Client: How does an antibody grip a largely helical site where acids and lysines are interspersed with small patches of hydrocarbon? That is the problem posed by the phage regulatory protein CII (CP76) from Pseudomonas.

Target: MEHIENAVHETVLDAGAKKLAPMIGLSHTALLQRTNPKNDDHKLTLAQFFLINLHSKDQRSLRALAAELGYELAPIQKASKATPMAALMETLRDSASTTQVAMDALADSVLTAQEKRDIETAVAKEMRSLQEFLNAIKSSAGLQQVG

Starting Fv: VH: QVQLTESGPGLVAPSQSLSITCTVSGFSLTTRAVHWVRQPPGKGLEWLVVIDTQDDTEYNSALKSRLSISKDNSKSQVFLKMNSLQTDDTAMYYCARGAHLDYWGQGTTLTVSS VL: DIELTQSPATLSVTPGDSVSLSCRASQSIFNYLHWYQQKSHESPRLLIKYADTLESGIPSRFSGSGSGTDFTLSINSVETEDFGMYFCQQYLDEPWTFGGGTKLEIK

The predicted pose of the binder on its target:
């Protein structure tokens, strides 16, 4: 809990507590006190937690909450504007890139910290393009024959 | 790794303007505020300005008329400008990260001298 | 502006001594106080958050206490690397302000 509360407090300070407080419906001091991880007497309501995340546009505390429960956050994917074919081509490019990066890094028995990061970056990119392709398929309003 | 690095002109004549750049890495300027703090030689720390994650700024009122701050999120850079420099603006200038000033740059020395 | 007054201005000790540094605020700042260490020719380093919470990587011989207007940084058994300047800083309200500092020096 303290980890999550510290993330909220930092978010409020980084976004500007004086400006954020009226958007949350609190005074400047009340906002600081309710987000203070060392103050057990004043607690943030769920609505206030939501409004902090909404108005700060910073999900650091929500991510901390998810991590404490063993989950990661992913943004909800909006309907894709890409055609299914364009999105598919991007997945192919990303898959080739992942394969090349992984083959180069795994060619010997030693995997450096930089090589691990390179693979992770390539895989993350491929996962995003696969999700984008799925979104493009879901967004298709029935296939039309080109004609 | 979180890093901040200041770069500036070093020596400037009185009445001229200062421009210092803070280049950051290991975090995004869209999720962490950046503060500027200065330290005259042999003296204490003076908070100057913050640019927050909403692109709003708050200035030390004593210096507000001479300061401006801006940033370029895509380049991970924060820019400090100060006009009408005087010899008592001679100091080490630091940029520092976020709510607790938990990471500081190495600082850049400004000397204002004829 | 919220003033922070640090005392003493200089504290001369030998390694192994235990010391306390004081920071007093001109008005209540609750626990919105940080402590920093600054060694010669270095940038400040965050030691303590929320007046009493030790930052990750800081030796346990450092501790902070206090709330409201009176705050204390304590160092149990000072080591040679502890000599330098110590600043308190408030973040209740802008402008954020620092105390004048306490120099911890070898006797």
């Amino acid at each position: 809990m303290e980890h999550i509360e510290n993330a909220v407090h930092e978010t409020v300070l980084d976004a500007g507590a004086k400006k954020l407080a009226p958007m949350i419906g609190l005074s400047h001091t009340a906002l600081l006190q309710r987000t203070n991880p060392k103050n057990d007497d004043h607690k943030l309501t769920l609505a206030q937690f939501f409004l902090i995340n909404l108005h700060s546009k910073d999900q650091r505390s929500l991510r901390a909450l998810a991590a404490e429960l063993g989950y990661e956050l992913a943004p909800i994917q909006k309907a894709s504007k890409a055609t299914p074919m364009a999105a598919l081509m991007e997945t192919l490019r990303d898959s080739a890139s992942t394969t090349q990066v992984a083959m180069d890094a795994l060619a010997d028995s030693v995997l450096t910290a930089q090589e691990k990061r390179d693979i992770e970056t390539a895989v993350a990119k491929e996962m995003r393009s696969l999700q984008e392709f799925l979104n493009a398929i879901k967004s298709s309003a029935g296939l039309q024959q080109v004609g | 790794q979180v890093q901040l690095t200041e770069s500036g002109p070093g020596l400037v004549a009185p009445s001229q303007s200062l421009s210092i750049t803070c280049t950051v890495s290991g975090f995004s300027l869209t999720t962490r505020a950046v503060h500027w703090v200065r330290q005259p030689p042999g003296k204490g720390l003076e908070w100057l300005v913050v640019i927050d994650t909403q692109d709003d700024t708050e200035y030390n009122s004593a210096l507000k008329s001479r300061l401006s701050i801006s940033k370029d999120n895509s380049k991970s850079q924060v820019f400090l400008k100060m006009n009408s420099l005087q010899t008592d603006d001679t100091a080490m200038y630091y940029c520092a990260r976020g709510a607790h000033l938990d990471y500081w740059g190495q600082g850049t020395t400004l000397t204002v001298s004829s | 502006d919220i003033e922070l007054t640090q005392s003493p201005a200089t504290l001369s000790v030998t390694p192994g001594d235990s010391v306390s540094l004081s920071c007093r605020a001109s008005q209540s700042i609750f626990n919105y106080l940080h402590w920093y260490q600054q060694k010669s020719h270095e940038s400040p380093r965050l030691l303590i958050k929320y007046a009493d919470t030790l930052e990750s990587g800081i030796p346990s011989r450092f501790s902070g206490s206090g709330s409201g207007t009176d705050f204390t940084l304590s160092i149990n058994s000072v080591e040679t690397e502890d000599f330098g300047m110590y600043f308190c800083q408030q973040y209740l309200d802008e402008p954020w302000t620092f105390g004048g500092g306490t120099k911890l020096e070898i006797k």

Consultant: It has to balance charge pairing against close fit, since polar groups give up water when buried. All structures and binding outcomes here come from computation, with nothing measured in the laboratory. Numbering runs sequentially along each chain. Binder residues carry VH or VL, and the rest are the target's.

Client: The first candidate is VH D56N, in CDR-H2.

Consultant: It gives a predicted gain and becomes the incumbent. The aspartate forms a salt bridge with K19, while asparagine simply rests against that lysine, and VH D52 now reaches G16. The bridge appears dispensable, perhaps because a neutral amide costs less to take out of water.

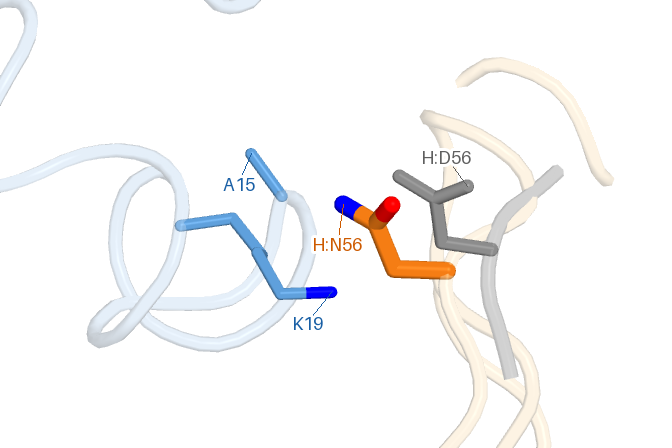
VH D56N beside A15 and K19, with the old side chain gray, the new one orange and target residues blue. The close-ups each come from a single predicted structure, whose polar contacts are dashed; only those that persist from model to model count as bonds in the text.

Client: What about VH Q54K, in the same loop?

Consultant: Predicted binding is weaker. Glutamine touches A15 and S56 and hydrogen-bonds to the S56 backbone. Lysine gives that up and sits near K57, which probably repels it.

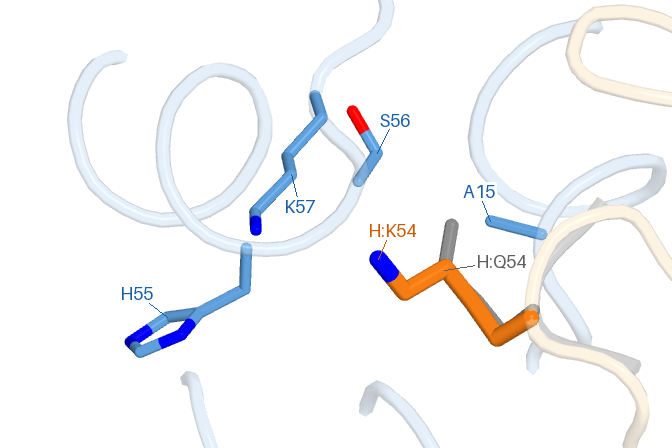
VH Q54K with A15, H55, S56 and K57.

Client: And VL Y50R, in CDR-L2?

Consultant: That is a poorer predicted binder. Arginine keeps the hydrogen bond to N6 and the contact with P37, but loses the ring's contacts with H9 and K38. A flat, neutral face seems to suit this spot beside a lysine better.

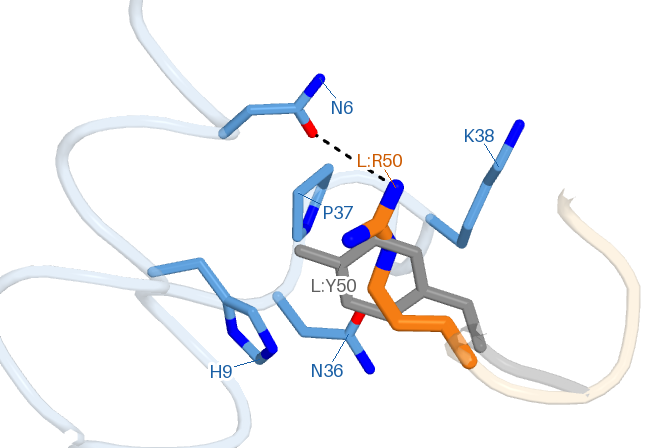
VL Y50R with N6, H9, N36, P37 and K38.

Client: How does VL D52S fare, further along that loop?

Consultant: The swap brings a predicted loss. Aspartate pairs with K38, whereas the short, uncharged serine makes no lasting contact. This salt bridge appears to matter.

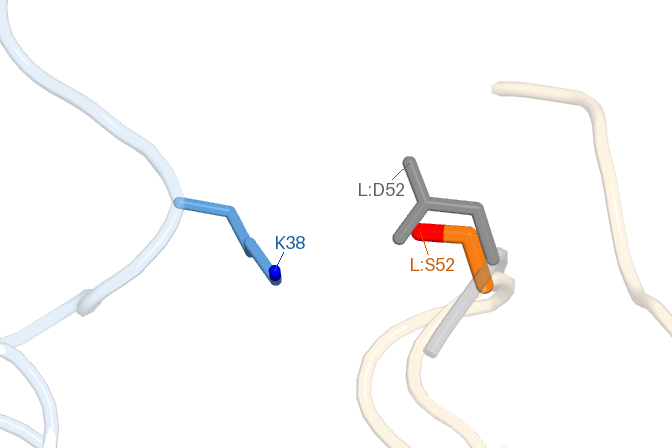
VL D52S with K38.

Client: What does VL Y32V do in CDR-L1?

Consultant: It weakens predicted binding. Tyrosine lies against L32 and N36 and hydrogen-bonds to Q33 and the backbone of L32 and Q33. Valine only grazes Q33 and N36. Either the ring or its hydroxyl could be what is missed.

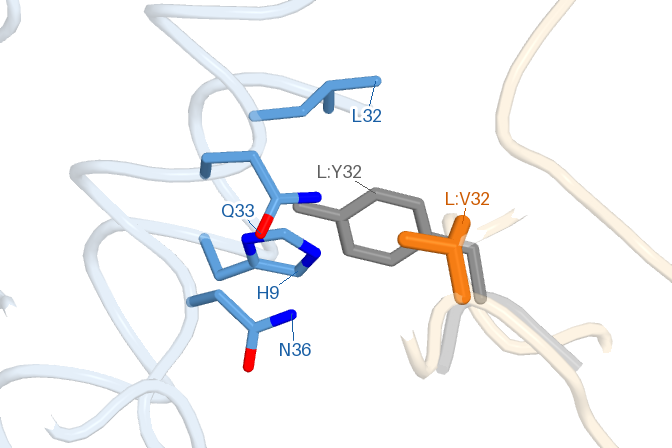
VL Y32V with H9, L32, Q33 and N36.

Client: And VL Y32F?

Consultant: This is a better predicted binder, so it joins VH D56N in the incumbent. Phenylalanine loses the hydrogen bonds but lies against L32, Q33 and N36. Together with valine, it suggests that the ring is what counts, and that the hydroxyl's bonds may not repay its lost water.

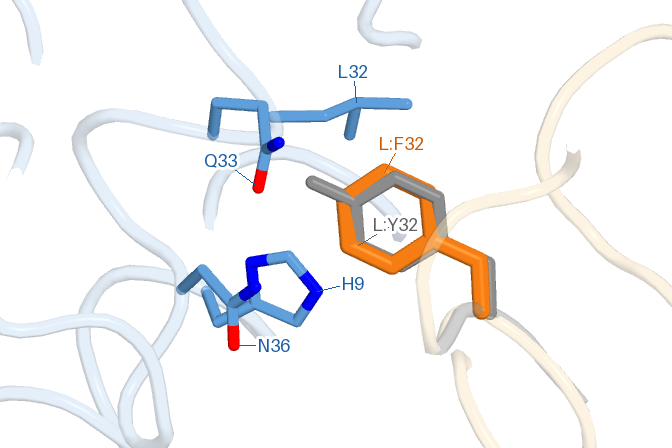
VL Y32F with H9, L32, Q33 and N36.

Client: What happens with VH H100P/VL D52N?

Consultant: The predicted loss is large. In CDR-H3, proline still touches E10 but lacks histidine's hydrogen bond to it. Asparagine gives up the K38 salt bridge, and VL Y50 loses its contacts with N6 and K38. New links from VL K49 and VL Y50 to E10 evidently fall short. Neither swap can be blamed alone.

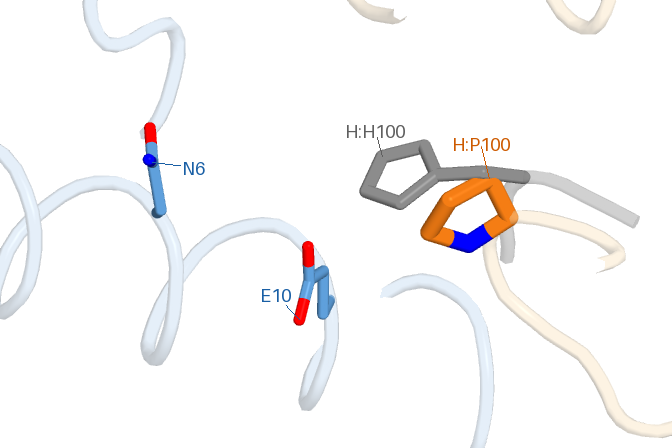
VH H100P with N6 and E10.

Client: Next is VH T31R, in CDR-H1.

Consultant: Predicted binding is essentially unchanged, and the incumbent stands. The backbone hydrogen bond to R60 survives. Arginine adds a salt bridge with D58 but also approaches R60 and R63, so attraction and repulsion may cancel.

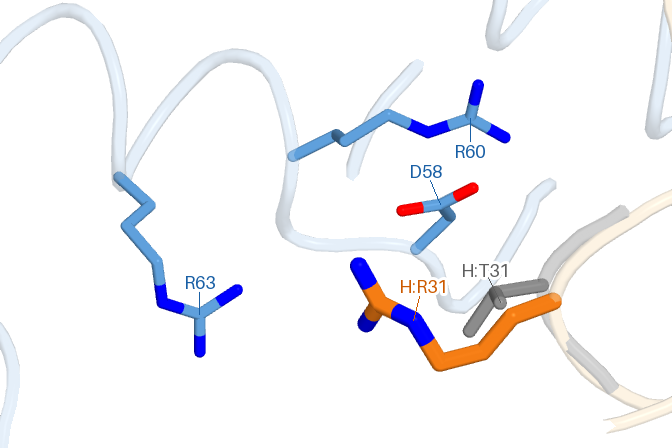
VH T31R with D58, R60 and R63.

Client: What about VL Y91I, in CDR-L3?

Consultant: Predicted binding is far weaker. Tyrosine hydrogen-bonds to H9 and nestles against H9 and L13. With isoleucine, no reliable bound arrangement emerges, so its contacts cannot be read. Hydrophobicity alone seems insufficient here.

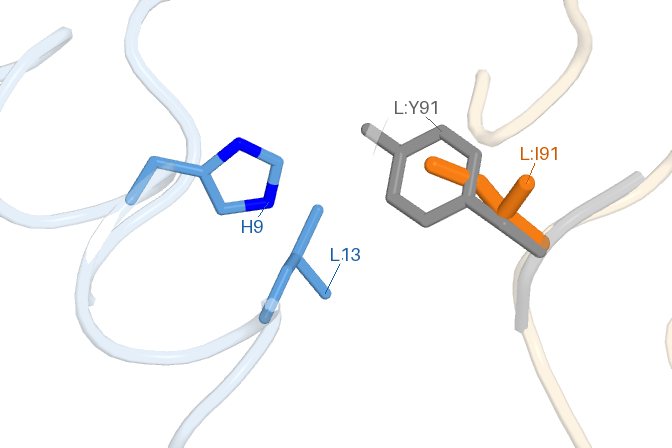
VL Y91I with H9 and L13.

Client: And VH G98V/VL Y50L?

Consultant: Together they give a predicted loss. Valine in CDR-H3 only brushes D14, as glycine does, but neighboring VH A99 loses its backbone hydrogen bond to D14. Leucine keeps P37 and K38 while dropping N6 and H9. Either swap could be responsible.

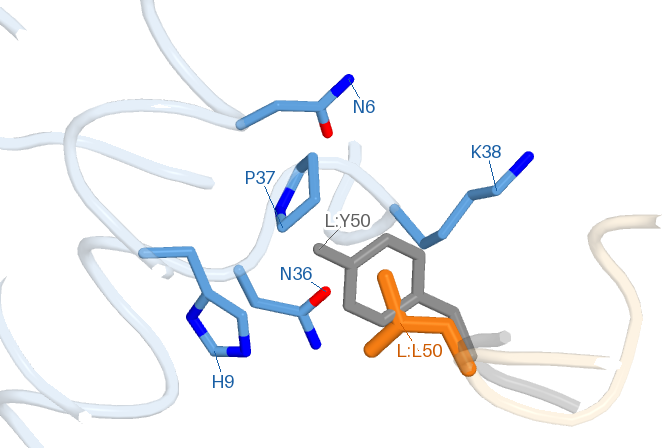
VL Y50L with N6, H9, N36, P37 and K38.

Client: How about VH D52Y/VL K49Y?

Consultant: Predicted binding is stronger, and both swaps enter the incumbent. VH Y52 extends the aspartate's contact with A15 and G16 to D14, plausibly using the room those small residues leave while removing an acid near another acid. VH N56 gains a hydrogen bond to the A15 backbone, and VH Q54 shifts its own from S56 to H55. Framework position VL 49 scarcely reaches N6 before or after. The contacts point toward VH Y52, but no candidate separates the two swaps.

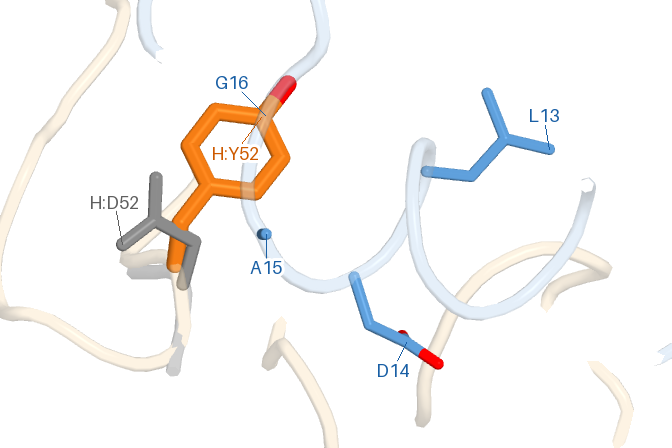
VH D52Y with L13, D14, A15 and G16.

Client: What does VH H100R do?

Consultant: It makes no real predicted difference, so histidine stays. Arginine replaces the hydrogen bond and close fit against E10 with a salt bridge, while VL Y50 lets go of N6. That looks like an even trade.

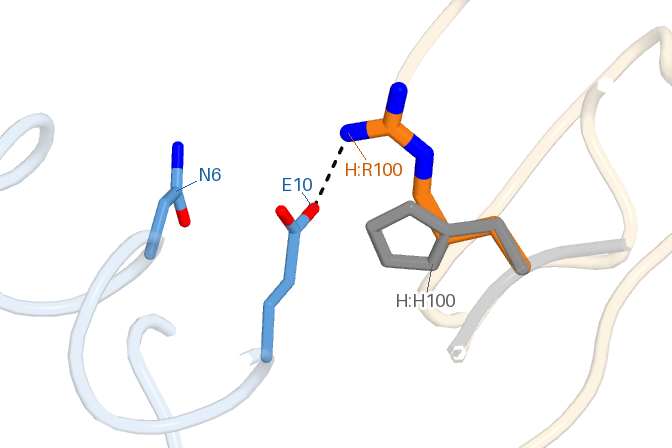
VH H100R with N6 and E10.

Client: And VH A33R/VL N31L, in the first CDR of each chain?

Consultant: This is a much poorer predicted binder. Arginine keeps alanine's D14 contacts and adds L13, but VH Y52 loses D14 and VH A99 loses E10, which may reflect crowding. Leucine gives up asparagine's hydrogen bond to N36 and most of its contact with K38. The share of each swap is unknown.

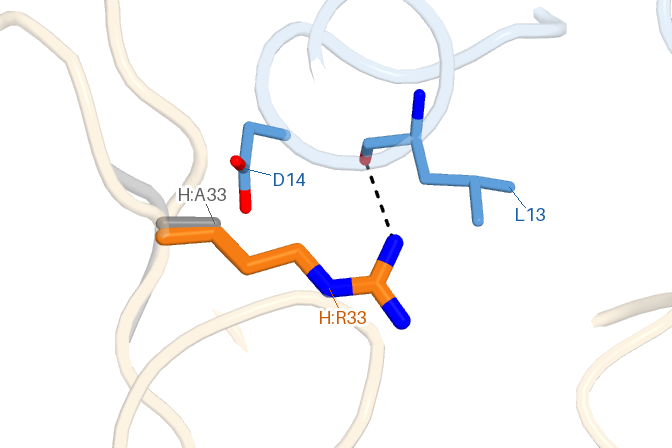
VH A33R with L13 and D14.

Client: What about VL F30N, in CDR-L1?

Consultant: Predicted binding holds level, and the incumbent remains. Phenylalanine leans on T29 and Q33. Asparagine instead hydrogen-bonds to Q33, while VL L92 picks up T29. This polar patch seems to accept either chemistry.

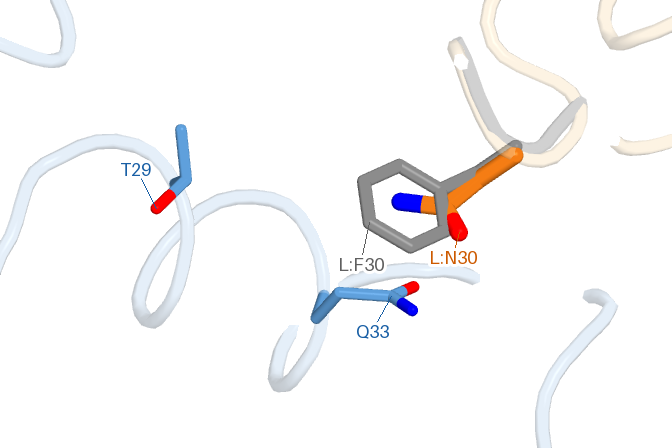
VL F30N with T29 and Q33.

Client: And VH Y52F/VL Y91T?

Consultant: The result is a predicted loss. Phenylalanine keeps tyrosine's contacts with D14, A15 and G16. Threonine abandons H9 and L13 and only skims L32, and the VH A99 bond to D14 disappears. Given the isoleucine result, VL Y91T is the likelier cause, though it is not isolated.

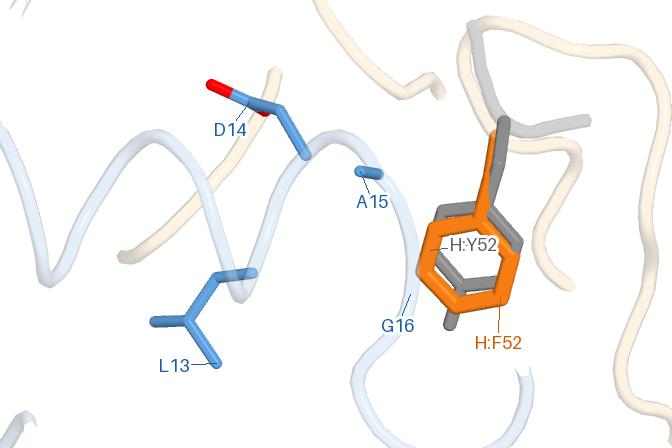
VH Y52F with L13, D14, A15 and G16.

Client: Which design comes out best overall?

Consultant: The one carrying VH D52Y/D56N and VL Y32F/K49Y. It is a far better predicted binder than the start, and its interface is modelled with confidence.

Final Fv: VH: QVQLTESGPGLVAPSQSLSITCTVSGFSLTTRAVHWVRQPPGKGLEWLVVIYTQDNTEYNSALKSRLSISKDNSKSQVFLKMNSLQTDDTAMYYCARGAHLDYWGQGTTLTVSS VL: DIELTQSPATLSVTPGDSVSLSCRASQSIFNFLHWYQQKSHESPRLLIYYADTLESGIPSRFSGSGSGTDFTLSINSVETEDFGMYFCQQYLDEPWTFGGGTKLEIK

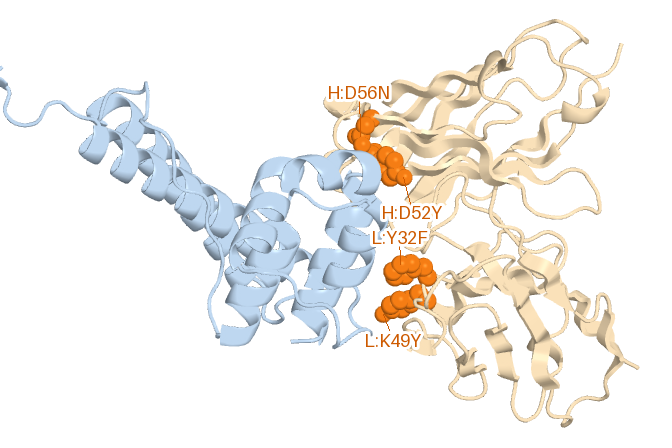
The whole final complex, with the target pale blue, the binder pale orange and side chains that differ from the start as orange spheres.

Client: So what does this target want from a binder?

Consultant: The predictions favor aromatic rings at the heart of the site: VL Y91 against H9 and L13, VL Y50 spanning N6 to K38, and VL F32 against L32, Q33 and N36. A ring at VH 52 over D14 to G16 also looks useful, though that evidence comes from paired swaps. D14 is held by backbone hydrogen bonds from VH A33, T53 and A99, which argues for keeping VH 33 and neighboring VH 98 small, again on paired evidence.

Charge is favored selectively. The predictions support an acid at VL 52 for K38, but neutral amides at VH 54 and VH 56. E10 accepts histidine or arginine at VH 100, and VH 31 and VL 30 each tolerate the swap tried. The things to avoid are replacing the central rings with nonaromatic side chains, putting a positive charge beside K57, and assuming that an extra salt bridge means stronger predicted binding.